# Reading a minibinder's interface with a Synechococcus DUF1651 protein

The target, a DUF1651 domain-containing protein from an unclassified Synechococcus: MPNWDHTTQEQPLQAGRDGWLVNGDEQLLVRFSNGQSTAHGRWVVLSTYRWVRPHPPEPQSQRRMLEHNAIEAWQNMQKVGWRRCRPPVR

The starting design, a helical minibinder of 91 residues: ESLYKRGLPLLSPKDRARYMELSMASLTASPAEAKRLARQMMKLARRAKRKARRKGDAKALEVIDNSLTDHELDNLFTPEEVAESEAEDEQ

A model of the two together, with the target as the first chain:
Amino acid sequence: MPNWDHTTQEQPLQAGRDGWLVNGDEQLLVRFSNGQSTAHGRWVVLSTYRWVRPHPPEPQSQRRMLEHNAIEAWQNMQKVGWRRCRPPVR
Amino acid sequence: ESLYKRGLPLLSPKDRARYMELSMASLTASPAEAKRLARQMMKLARRAKRKARRKGDAKALEVIDNSLTDHELDNLFTPEEVAESEAEDEQ
């Protein structure tokens, strides 16, 4: 019968396309989200929030980068103490 | 295949650490600040490029050139700004 994917619903560890990273020491939260596509390729938007709990995250800045750079950034951020987190949905 | 694996090891440990510091800071910076940091990263990348050129390492050259282009695209450098930065790298 149906063979669903039950890979524990994990995204590849290189998921710099859609997800959230938090750094509590810096009180920062970054969302990686899909941006526009252009002749140069797919873009990813990095949205930075200041996050001092229990307050909701406050937007701080945005920038973009090409998708392959975002994948690398995601990996490198985790190497220096950023951690994956669930969307701060309230 | 990435700059981290094929390009940055050509730099001295100090320059490599500086590049990584700049790269991390740029991820959460405003666009204007990210551009300023990218200019410094591009100077280091050009240093790595010179080493790759001397070694004849074609794959490293490709990866470094792609990274330089990415910095230009990500931060909207004009051709004039790029030329000025490159001139600063020459005595």

The site spans strands, loops and a helical stretch of the target. Binder helix 2 meets a largely nonpolar patch that includes target L28, L46, A73, M77 and W82, while helix 4 lies against target H40, M65, L66, H68 and N69.

All structures and binding effects here come from computation rather than measurement. Each mutant is built on the working design, the best so far, and compared with it. Residues belong to the binder unless marked as the target's.

## Helix 2 and its partners

S26 and T28 make backbone hydrogen bonds to target R63 and S61 respectively, and T28 rests against target L28, T48 and W82. What happens with S26D and T28W?

The mutant ranks far worse. It has no reliable modelled placement, so there are no contacts to read. Tryptophan may be too bulky, but the aspartate could also be responsible.

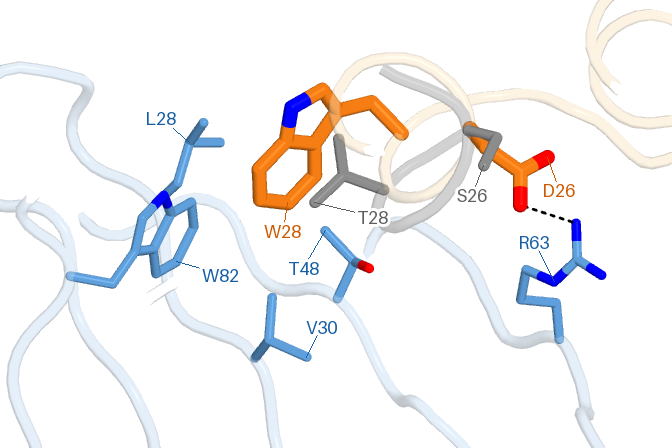
T28W and S26D near target L28, V30, T48, R63 and W82, with old side chains gray, new ones orange and target residues blue. The close-ups each come from a single predicted structure, whose polar contacts are dashed; the description keeps to bonds found in a majority of the models.

What about T28F on that same patch, together with D74E, where aspartate touches target M65 and hydrogen-bonds to the backbone of target L66?

This pair ranks far better and becomes the working design. F28 contacts target L28, V30, M77 and W82. E74 keeps the aspartate's contacts and adds packing with target W43, a hydrogen bond to target N69 and a salt bridge to target R63. Its extra methylene plausibly supplies the reach, though neither mutation is tested alone.

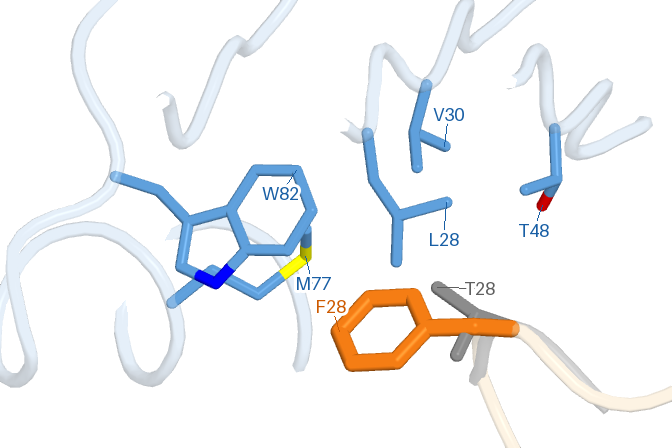
T28F among target L28, V30, T48, M77 and W82.

Y4 lies against target E72, and S26 bonds to target R63 through both backbone and side chain. How do Y4R and S26P fare?

They rank far worse. R4 finds no lasting partner, P26 only grazes target R63, and the E74 salt bridge disappears. Proline lacks serine's hydroxyl and may distort helix 2, which would fit L27 losing contact with target A73.

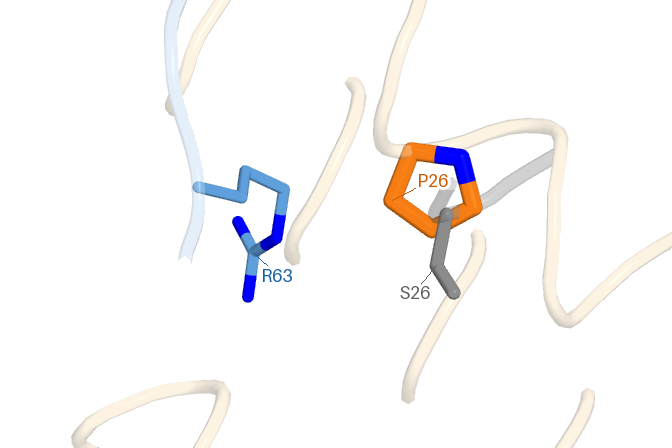
S26P beside target R63.

## Along helix 4

D70 touches target L66 and hydrogen-bonds to target H68 and N69, while E74 holds its network around target R63. What follows from D70M and E74V?

The ranking is far worse, and no dependable binding arrangement emerges. Neither nonpolar side chain can replace a carboxylate's polar bonds, a likely cost, although their shares cannot be separated.

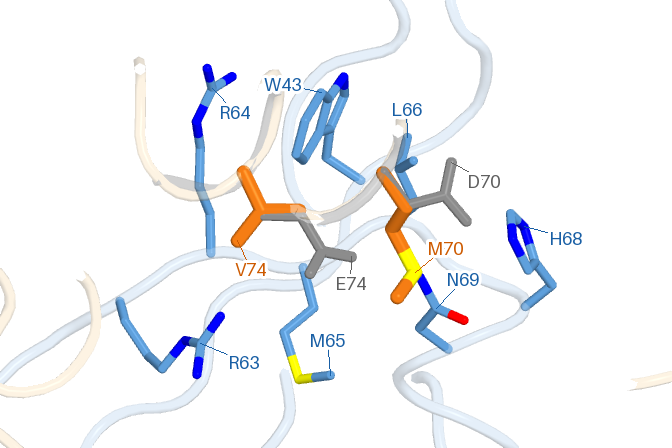
E74V and D70M laid onto the earlier design's pose, with target W43, R63, M65, L66, H68 and N69.

L73 leans on target H40, and Y4 on target E72. Where do Y4A and L73M leave the design?

It ranks worse. M73 still meets target H40, but A4 hardly reaches target E72, so the missing aromatic ring is the likelier cause.

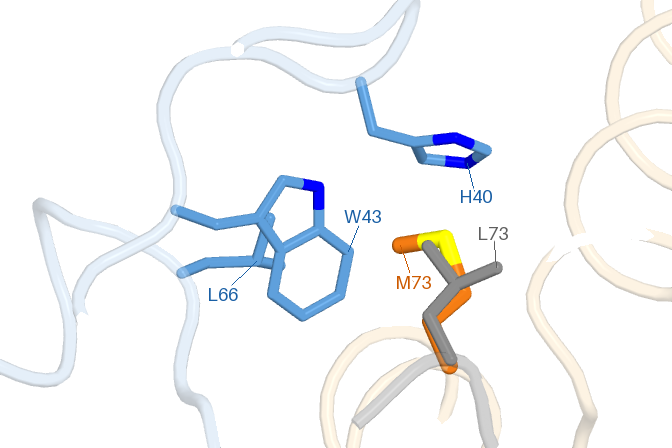
L73M with target H40, W43 and L66.

## Around target N76, R64 and N69

S23 has no consistent partner, and L76 only brushes target R64. What do S23Y and L76E do?

The mutant ranks better, and both mutations join the working design. Y23 lies against target N76 and hydrogen-bonds to it, while E76 forms a salt bridge with target R64. These additions seem to outweigh losses nearby, including M24's contact with target N76 and L27's with target L46.

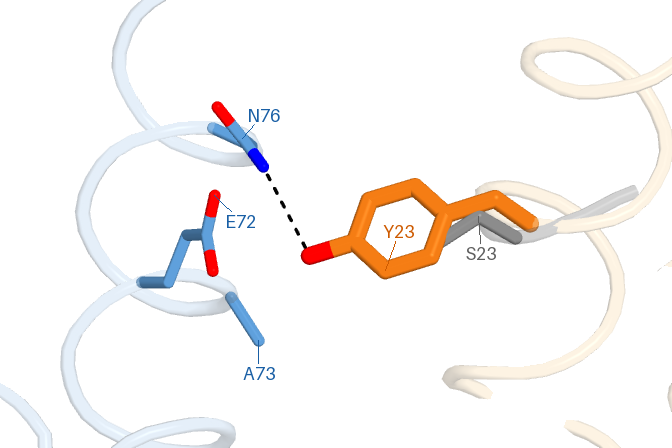
S23Y near target E72, A73 and N76.

A29, in a loop, skims target S61 and R63, and D70 bonds to target H68 and N69. How does A29D with D70M compare?

It ranks far worse. D29 gains no firm contact, and M70 touches target L66 without either hydrogen bond. Those lost bonds may matter, as may the unpaired charge at 29.

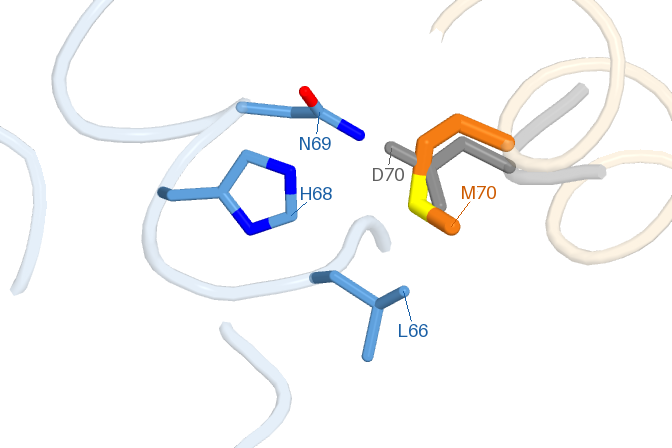
D70M beside target L66, H68 and N69.

Y23 bonds to target N76, whereas N75 scarcely meets target R63. What comes of Y23F and N75L?

Together they rank far worse. L75 stays marginal, but F23 moves onto target M65 and A73, and L27 loses both of those contacts. Perhaps the tyrosine hydroxyl holds the ring where it does not compete with L27.

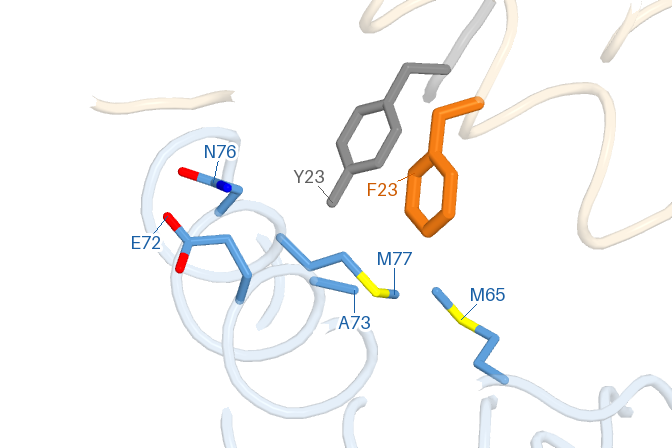
Y23F among target M65, E72, A73, N76 and M77.

F28 covers target L28, M77 and W82, and D70 still bonds to target H68 and N69. What would you expect from F28S and D70F?

The ranking is about level, and the working design stays. S28 makes a backbone hydrogen bond to target T48, and F70 lies across target L66 and N69. New packing, including A34 against target R63, may offset the losses. Evidently neither F28 nor D70 is indispensable.

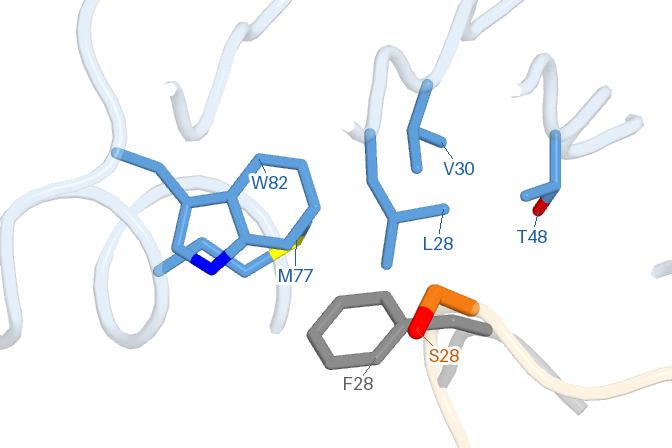
F28S with target L28, V30, T48, M77 and W82.

## The target helix and neighboring strand

Y4 now touches target E72 and bonds to target N76, while M24 rests on target M77. What is the effect of Y4S and M24Q?

This mutant ranks worse. Neither new residue keeps a stable contact, and Y23 lets go of target N76. The ring and the methionine may support their neighbors in a way these more polar replacements cannot.

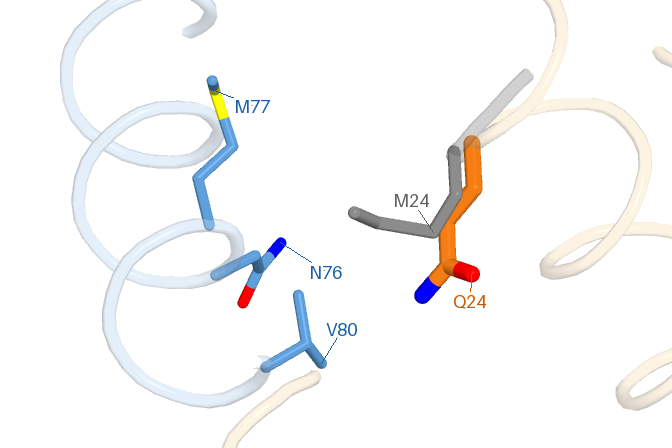
M24Q near target N76, M77 and V80.

P31, in helix 3, sits against target Q62, and E74 engages target W43, R63, M65, L66 and N69. How do P31H and E74I turn out?

They rank far worse, with no trustworthy placement on the target. Both mutants with a branched, nonpolar residue at 74 share this result, which points toward the lost carboxylate, though each carries a second mutation.

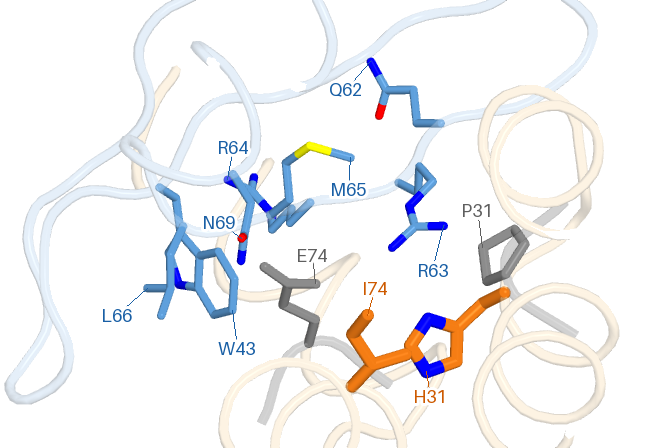
E74I and P31H with target W43, Q62, R63, M65, L66 and N69.

M24 touches target M77, and L27 nestles among target M65, A73 and M77. What if we make M24A and L27E?

The design ranks far worse. A24 loses steady contact, and E27 makes only glancing ones. Burying a charge in this nonpolar patch is probably costly, and alanine offers little surface in return.

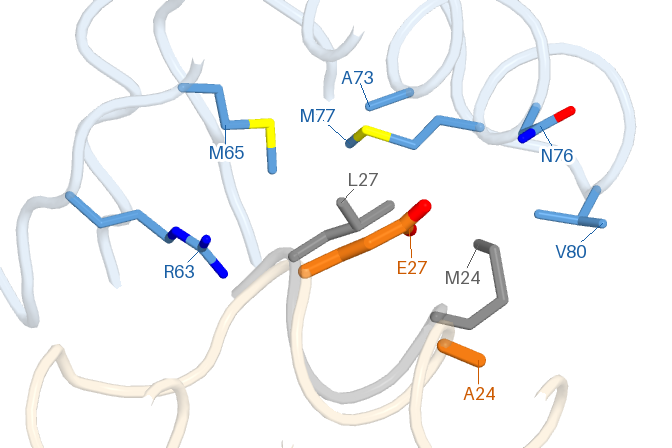
L27E and M24A with target R63, M65, A73, N76, M77 and V80.

Y23 holds target N76, while E62 has no regular contact with the target. Where do Y23T and E62A land?

They rank worse, and neither new side chain engages the target. Threonine has a hydroxyl but presumably cannot carry it as far as tyrosine does.

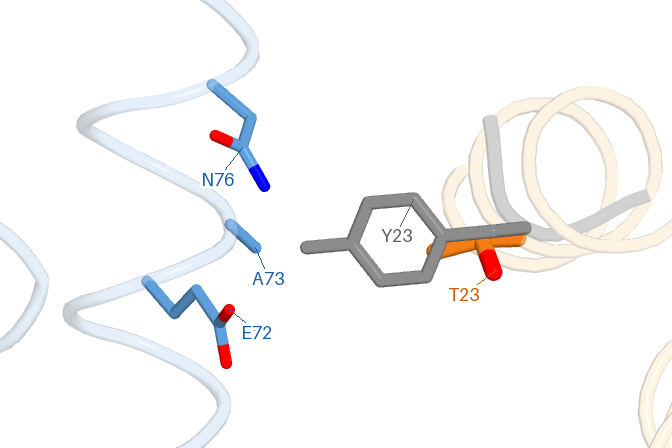
Y23T near target E72, A73 and N76.

And Y23V at that same spot by target N76, combined with S30Y, where a loop serine just brushes target S61?

The combination ranks worse. Y30 settles against target Q60 and S61, but V23 has no lasting contact. The added packing apparently fails to repay the loss at target N76.

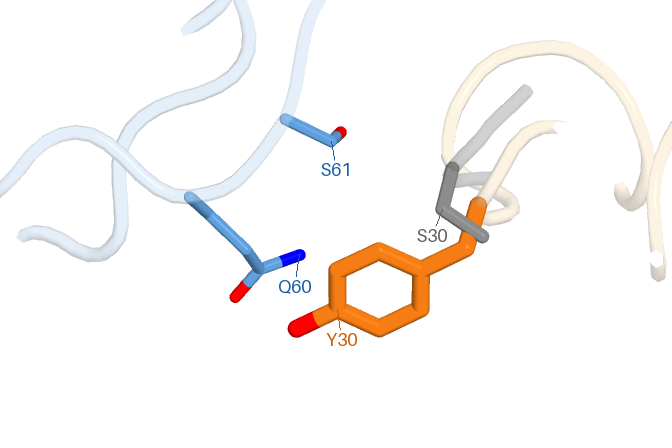
S30Y beside target Q60 and S61.

## Across helices 1, 2 and 4

Y4 contacts target E72 and N76, and F28 contacts target L28, M77 and W82. What happens with Y4F and F28T, which restores the starting threonine?

The mutant ranks better and becomes the working design. F4 stays against target E72 without the bond to target N76. T28 again meets target L28, T48 and W82, and A34 gains contact with target R63. The contacts do not clearly explain the gain, but the result hints that D74E drove the earlier improvement it shared with T28F.

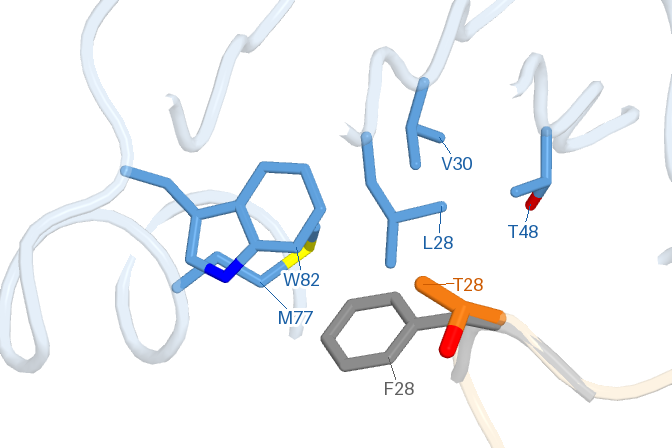
F28T among target L28, V30, T48, M77 and W82.

A29 lightly touches target S61 and R63, while D70 engages target L66, H68 and N69. What do you make of A29K and D70P?

This pair ranks far worse. K29 remains peripheral, P70 has no steady partner, and E74 loses its salt bridge. Proline lacks the backbone hydrogen that a helix uses for bonding, so it may disturb helix 4.

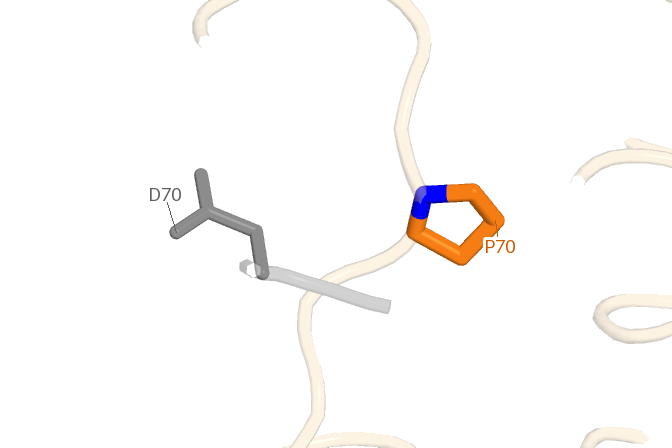
D70P, with the old binder laid onto the new pose.

L27 sits among target M65, A73 and M77, and L73 against target H40. How do L27I and L73F compare?

They rank about the same and are not kept. Both positions retain their partners, although T28 slips off target L28. These sites seem to tolerate some variety in nonpolar shape.

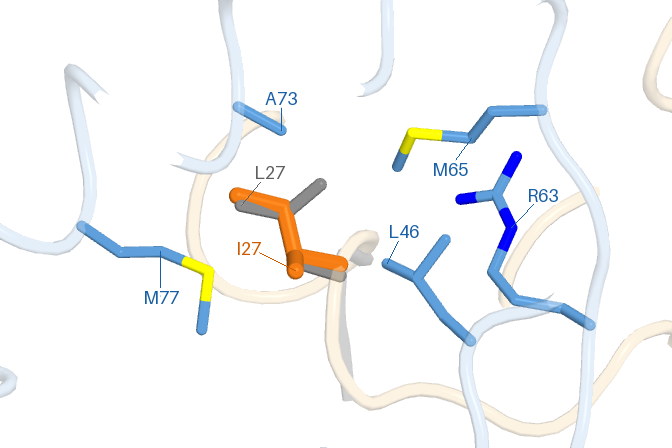
L27I with target L46, R63, M65, A73 and M77.

## The whole interface

The best design carries Y4F, S23Y, D74E and L76E. It ranks far better than the start, and its interface is predicted with confidence.

Its sequence: ESLFKRGLPLLSPKDRARYMELYMASLTASPAEAKRLARQMMKLARRAKRKARRKGDAKALEVIDNSLTDHELENEFTPEEVAESEAEDEQ

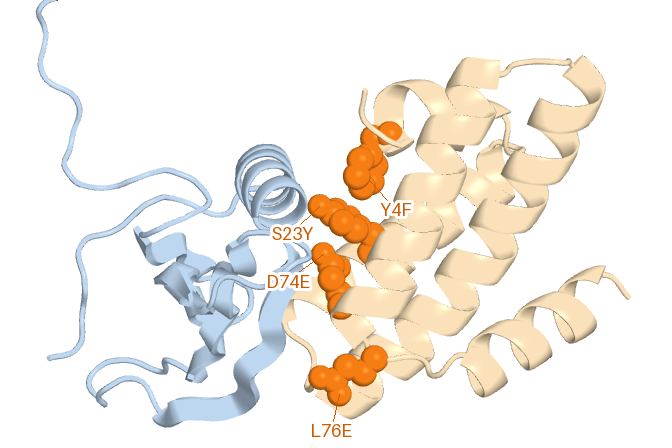
The final complex, with the target pale blue, the binder pale orange and side chains that differ from the start as orange spheres.

What does this target want from a binder? The mutations come in pairs, so preferences at single positions remain inferences. The predictions favor glutamate at 74, reaching target R63, N69 and the backbone of target L66, and another at 76, facing target R64. Aspartate at 70 suits target H68 and N69, though phenylalanine is tolerated in one pairing. A sizeable nonpolar residue at 73 covers target H40.

On helix 2, they favor tyrosine at 23 for target N76, methionine at 24, serine at 26, and leucine or isoleucine at 27 for target M65, A73 and M77. Threonine is enough at 28. On helix 1, an aromatic ring at 4 suits the contact with target E72.

The predictions argue against proline at 26 or 70, methionine at 70, branched nonpolar residues at 74, a negative charge at 27, and giving up the ring at 4 or the tyrosine at 23.